# Recognition of a Rhizophagus SAM domain protein by a minibinder

The target is a SAM domain-containing protein from Rhizophagus, possibly a single domain of it: MSSSSTLADKVKEYETESLIKFLQKDPKLKHIEVGDGFFMRLEEEKITGDSFLKLTGWEFKKYGMTLGQALDLEEYIKRLGSVLVVNLEKCYV

The starting design is a minibinder of 82 residues: DNNLLVIANVPPNRKGVKLLVPEEEGYKPSAKIEKAVVYVDGKPLPESKYSVRVSDDGKTLIIDLDIKTKKQVEVEVFIYQQ

Computed backbone of the complex, before any changes:
Amino acid sequence: MSSSSTLADKVKEYETESLIKFLQKDPKLKHIEVGDGFFMRLEEEKITGDSFLKLTGWEFKKYGMTLGQALDLEEYIKRLGSVLVVNLEKCYV
Amino acid sequence: DNNLLVIANVPPNRKGVKLLVPEEEGYKPSAKIEKAVVYVDGKPLPESKYSVRVSDDGKTLIIDLDIKTKKQVEVEVFIYQQ
């Protein structure tokens, strides 16, 4: 039985604040250049990680994203399920 | 897509840390690494302070961190592969 965890699984656990902090770190999201208004809208709408995973490009477009940004965000969300999270229990020197 | 988020807690009082991600931990060999970004306790580590490479047998991802720890820190490595 597979025991692997995906980034989508990790994101589902986030409350709004943690979601925003994570999104600000992810290079794939930085590449989209969504702007600070995007994060303010997520906070205003109290979007949790679980809710974020359910958004589509239509919602992003309604929130003022360009069509290109909205489509990129939709693809970003779809790709979170394919990112493997690897939790290492030890490090080496 | 062979993208990874690698998370490790690095003990205090360490210098020159290596993180090893073998196949049994979920690393899938053969992809070309497109981009890697490292955060230590949520703060970006400059690109000059880390490298990502593959072992000689191709089965282990090796992340070299030029860091010195005074306390335990959480390291997050975003790996983007073709």

The site has two parts. The target's C-terminal stretch pairs with the binder's first strand through backbone hydrogen bonds at target L84, V86 and L88, then meets the second strand at target C91 and Y92. A largely helical patch, including target F22, K25, D26, P27 and K28, faces the binder's third and sixth strands. Nothing here was made or assayed: every structure and every effect on binding is computed.

Each mutant alters one binder residue in the current lead, the best design up to that point, and is compared with that lead.

## 1. D1S

D1S is predicted to improve binding, and the mutant becomes the current lead. The aspartate at the binder's N-terminus forms a salt bridge with target R79, whereas serine only brushes target S82. The contacts do not explain the gain, but the ion pair is evidently dispensable in the model.

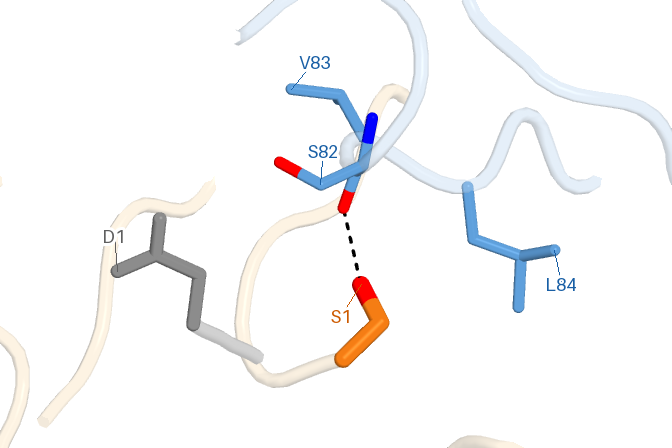
D1S beside target S82, V83 and L84, with the old binder laid onto the new pose; the old side chain is gray, the new one orange and the target blue. Throughout, dashed lines are the polar contacts of just the one model drawn; a bond that most other predictions lack is treated as absent in the text.

## 2. L4F

The predicted effect of L4F is strongly negative. Both side chains rest against target L84 from the first strand, but in the mutant binder E34 loses its salt bridge to target K28 and binder K35 leaves target P27. The larger, rigid ring may shift the binder enough to loosen its hold on the helical patch.

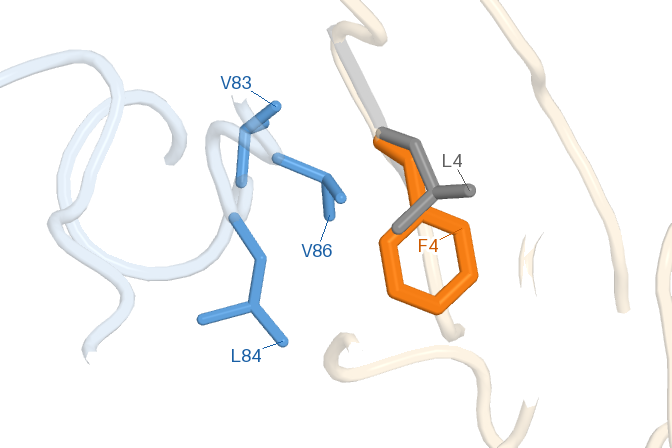
L4F with target V83, L84 and V86.

## 3. S1Q

With S1Q, predicted binding is essentially unchanged, and serine stays. Glutamine gives up the light touch on target S82 and finds no lasting partner. Since two different neutral residues serve about equally, the earlier gain probably owes more to removing aspartate than to anything specific about serine.

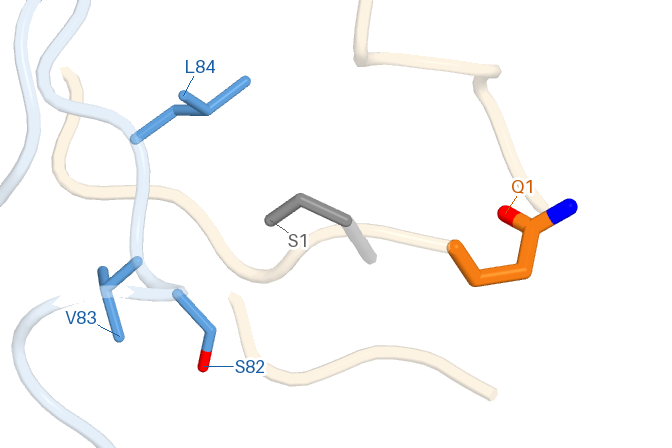
S1Q with target S82, V83 and L84.

## 4. E76M

E76M is predicted to be highly damaging. The glutamate, on the sixth strand, forms a salt bridge with target K25; methionine merely grazes that lysine and target F22. The bridge from binder E34 to target K28 also disappears. A nonpolar chain seems a poor substitute for a negative charge facing this lysine-rich patch.

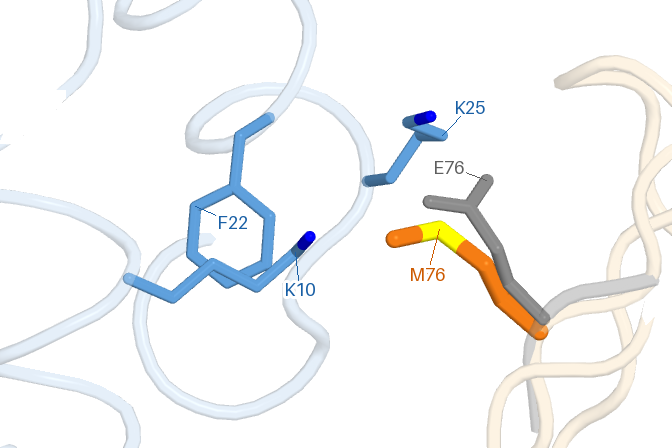
E76M with target K10, F22 and K25.

## 5. L5K

Predicted binding is sharply reduced by L5K. The first strand keeps its backbone hydrogen bonds to target L84 and V86, but the side-chain contact with target K10 is lost. Leucine can lie along the hydrocarbon stem of that lysine, whereas a second lysine brings a like charge that probably repels it.

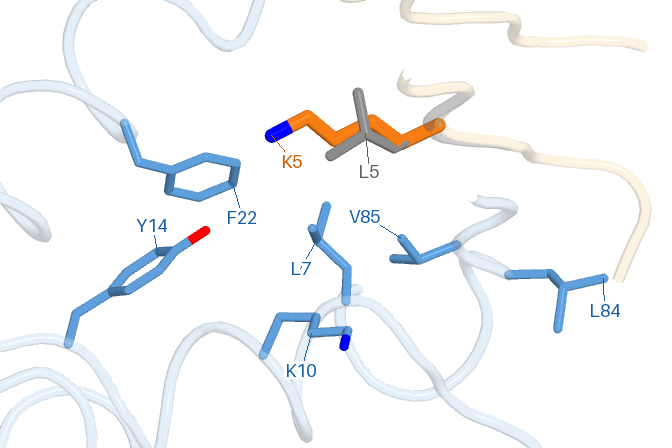
L5K with target L7, K10, Y14, F22, L84 and V85.

## 6. G16M

G16M is predicted to impair binding. The loop glycine lightly touches target Y92 and V93, and methionine keeps only the latter contact. Farther off, some packing is gained along the paired strand, but binder V37 leaves target P27 and binder Y39 loses its hydrogen bond to the backbone of target K25. Glycine may allow a loop shape that methionine cannot easily adopt.

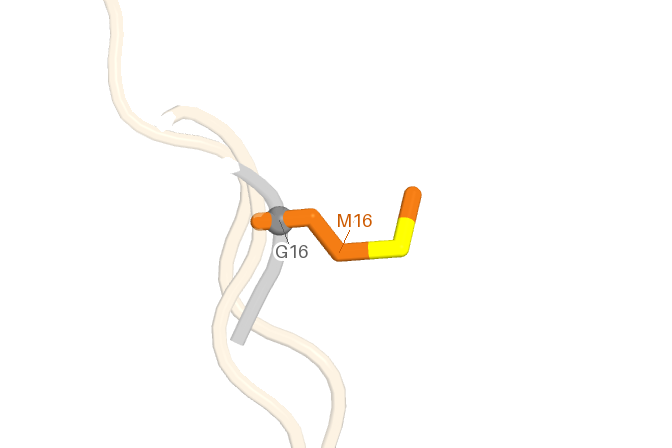
G16M, with no target residue close enough to be drawn.

## 7. Y27F

Y27F is predicted to be advantageous and joins D1S in the current lead. The loop tyrosine lies against target L84, while phenylalanine makes no persistent contact with the target. Binder E25 now meets target L88, and binder V10 leaves target C91. Removing the hydroxyl may let the loop settle differently, though these contacts offer no clear reason for the gain.

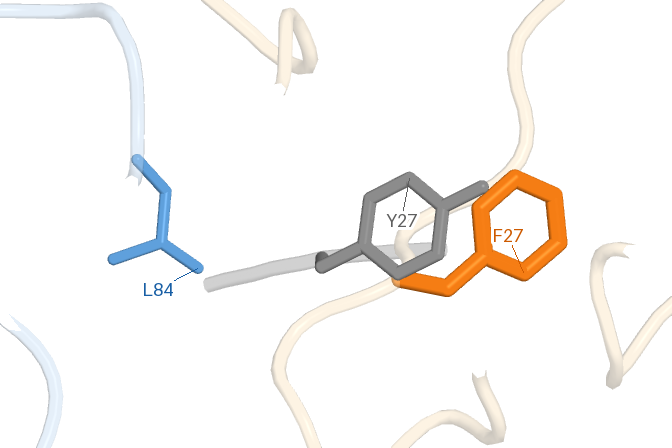
Y27F with target L84.

## 8. L5R

For L5R, the predicted effect is severely negative. Where leucine contacts target K10 and pairs its backbone with target L84 and V86, the arginine mutant cannot be placed reliably on the target, so its contacts are unknown. Together with L5K, this suggests that a long, positively charged side chain is unsuited to this spot.

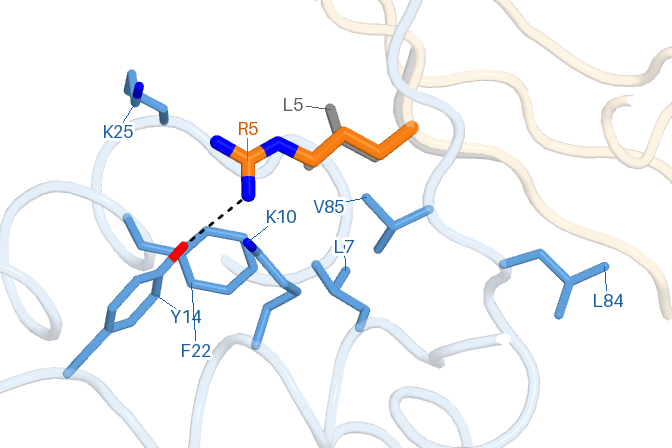
L5R with target L7, K10, Y14, F22, K25, L84 and V85.

## 9. E24V

E24V reduces predicted binding. The loop glutamate has no regular partner on the target, while valine reaches target V86, and the first strand gains contacts with target V85 and V86. However, binder V21 and E25 both leave target L88, and binder S1 loses the hydrogen bond it makes in the current lead to the backbone of target S82. The new hydrophobic contact apparently does not pay for the rearrangement.

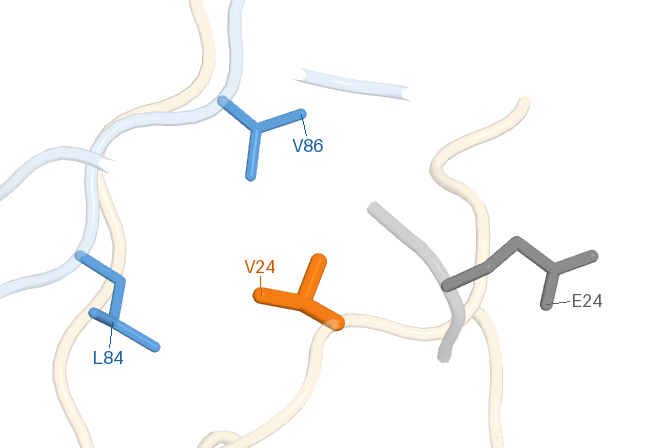
E24V with target L84 and V86, the old binder laid onto the new pose.

## 10. A8F

A8F is predicted to impair binding greatly. Alanine, on the first strand, just reaches target L88; phenylalanine presses against both L88 and C91 of the target. Binder K18 loses its backbone hydrogen bond and its packing with target Y92, and the bond from binder S1 to target S82 also goes. The ring probably occupies space that the target's tail needs in order to lie along the second strand.

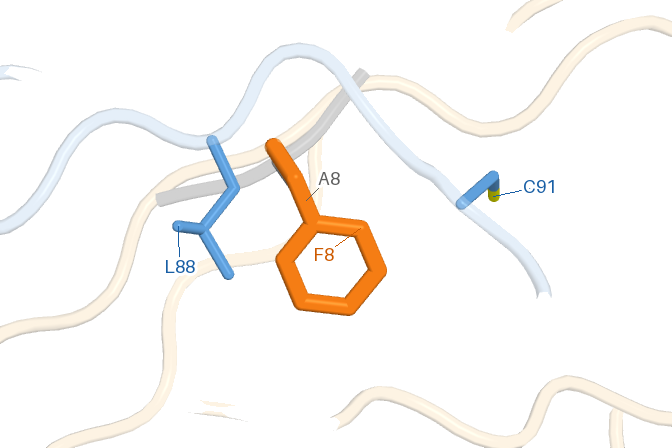
A8F with target L88 and C91.

## 11. L20M

L20M is predicted to be tolerated, without a gain, so leucine is retained. Either side chain lies against target Y92 from the second strand. Binder V21 gains a contact with target V86 while binder E25 loses one with target L88. Two nonpolar residues of similar size appear to cover the tyrosine equally well.

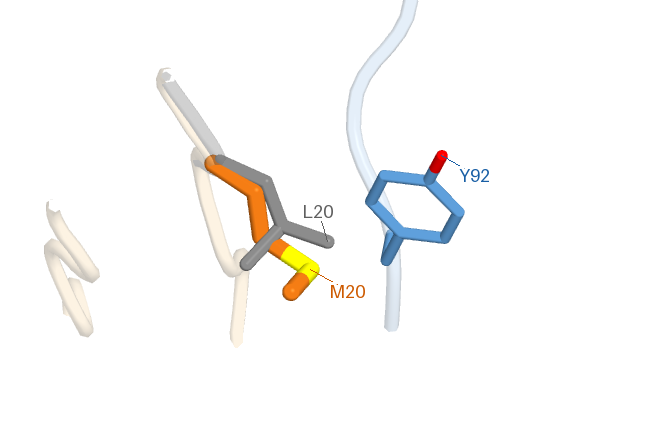
L20M with target Y92.

## 12. L5V

The predicted effect of L5V is negative, though less so than that of lysine or arginine. Backbone pairing with target L84 and V86 survives, but the side chain contacts target L7 in place of K10, and binder S1 loses its hydrogen bond to target S82. Valine avoids the positive charge yet seems too short to replace leucine.

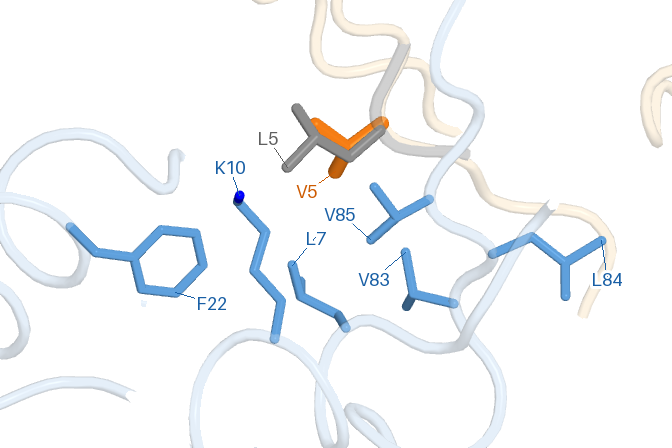
L5V with target L7, K10, F22, V83, L84 and V85.

## 13. I7Y

I7Y leaves predicted binding about the same and is not carried forward. Tyrosine preserves the backbone hydrogen bonds to target V86 and L88 and the contact with target K10, and it also reaches target V85. Binder L5, meanwhile, loses its contact with target K10. This first-strand position appears to have room for a ring, with gains and losses roughly cancelling.

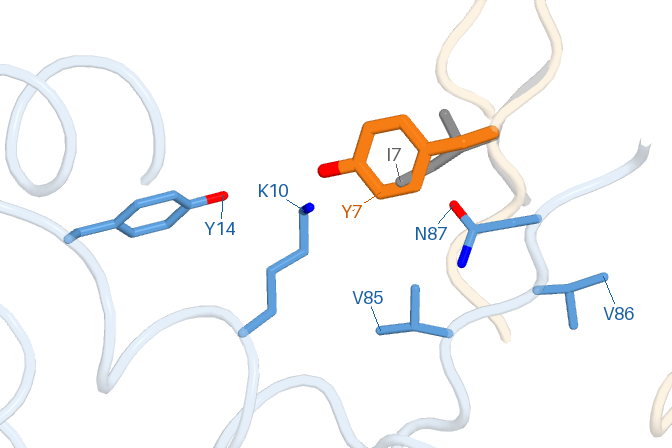
I7Y with target K10, Y14, V85, V86 and N87.

## 14. K35E

Predicted binding is improved by K35E, which is added to D1S/Y27F in the current lead. The third-strand lysine rests on target P27. Glutamate keeps that contact and also lies against target H31, forming a hydrogen bond with it. The new bond is a likely source of the gain, and a negative charge should also suit the nearby target lysines.

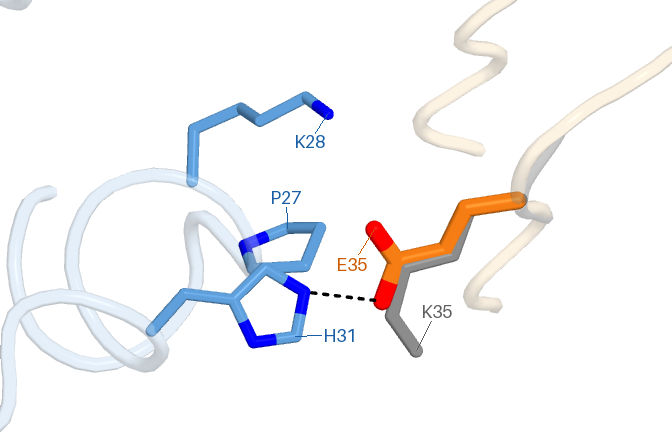
K35E with target P27, K28 and H31.

## 15. E25K

E25K is predicted to be damaging. The loop glutamate lies against target L88, whereas lysine makes no sustained contact. That loss alone may not account for the result, since L20M sheds the same contact at no predicted cost. The charge reversal may also matter, although no salt bridge to the target is broken.

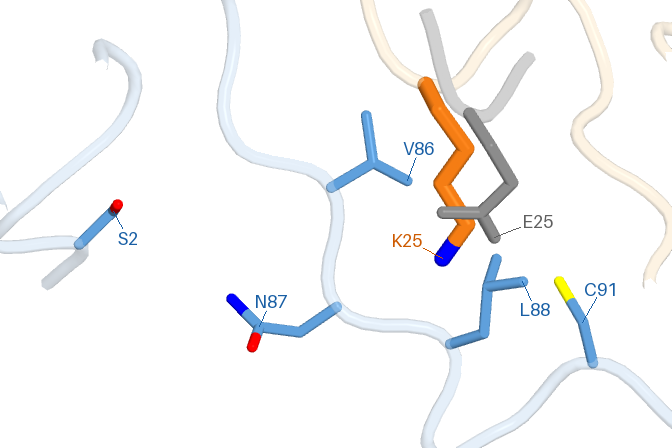
E25K with target S2, V86, N87, L88 and C91.

## 16. Y39E

Y39E brings a large reduction in predicted binding. The third-strand tyrosine lies along target K25 and hydrogen-bonds to its backbone; glutamate keeps the touch but not the bond. Binder E35 also loses its hydrogen bond to target H31, and binder F78 leaves target D26 and P27. Added contacts with target V85 do not compensate. Even beside a lysine, an acid seems unable to replace the ring and its hydroxyl.

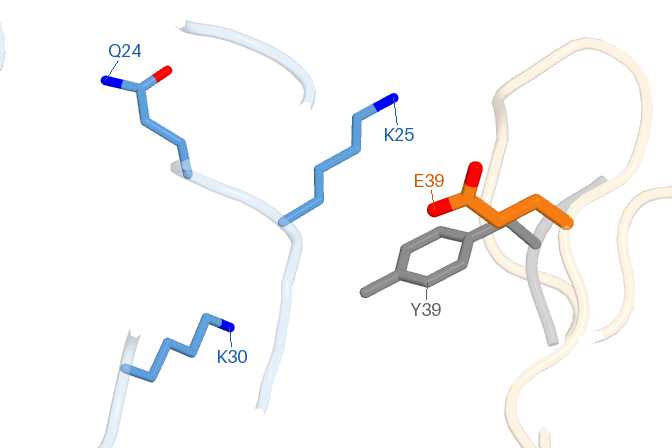
Y39E with target Q24, K25 and K30.

## 17. F78E

The predicted effect of F78E is heavily negative. From the sixth strand, phenylalanine nestles among target F22, K25, D26 and P27, and glutamate holds none of these contacts. Binder L5 and I7 leave target K10, and the bridge from binder E34 to target K28 breaks, despite new contacts near the binder's N-terminus. The ring probably anchors the helical patch, while a carboxylate offers little nonpolar surface and may be repelled by target D26.

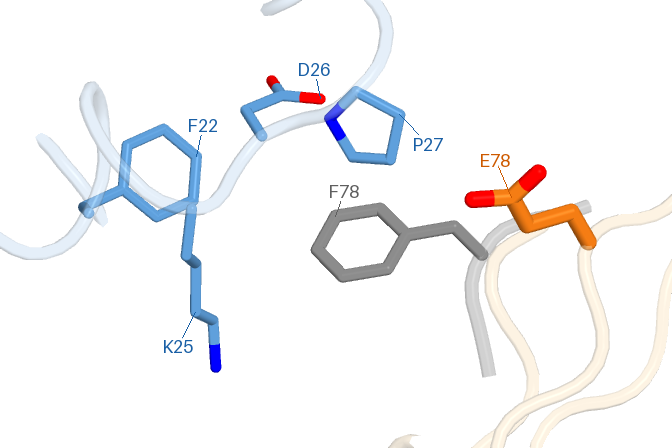
F78E with target F22, K25, D26 and P27.

## The final design

The best design is D1S/Y27F/K35E. Its interface is modelled with confidence, and its predicted binding is much improved over the start.

Final sequence: SNNLLVIANVPPNRKGVKLLVPEEEGFKPSAKIEEAVVYVDGKPLPESKYSVRVSDDGKTLIIDLDIKTKKQVEVEVFIYQQ

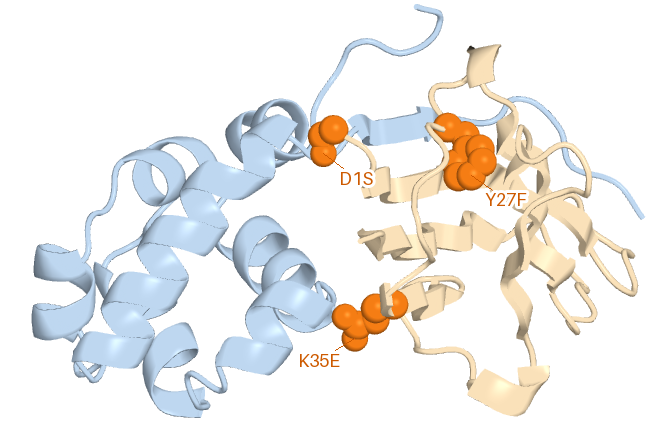
The final complex, with the target pale blue, the binder pale orange and the side chains that differ from the start as orange spheres.

## What the target wants from a binder

The predictions favor a binder that pairs with the target's C-terminal stretch while holding the helical patch. Along the paired strand, they favor leucine at binder positions 4 and 5 and a small residue at 8. Position 7 accepts isoleucine or tyrosine, and position 20 leucine or methionine against target Y92.

At the helical patch, the favored binder residues are aromatic and acidic: F78 against target F22 and P27, Y39 bonded to the backbone of target K25, E76 paired with that lysine's charge, and E35 reaching target H31. In the binder's loops, the predictions prefer a neutral polar residue at 1, glycine at 16, glutamate at 24 and 25, and phenylalanine at 27, for reasons that are less certain.

They disfavor positive charge at binder position 5, bulky rings at 4 or 8, and acids in place of Y39 or F78. An added local contact is not enough if it costs contacts elsewhere in the interface.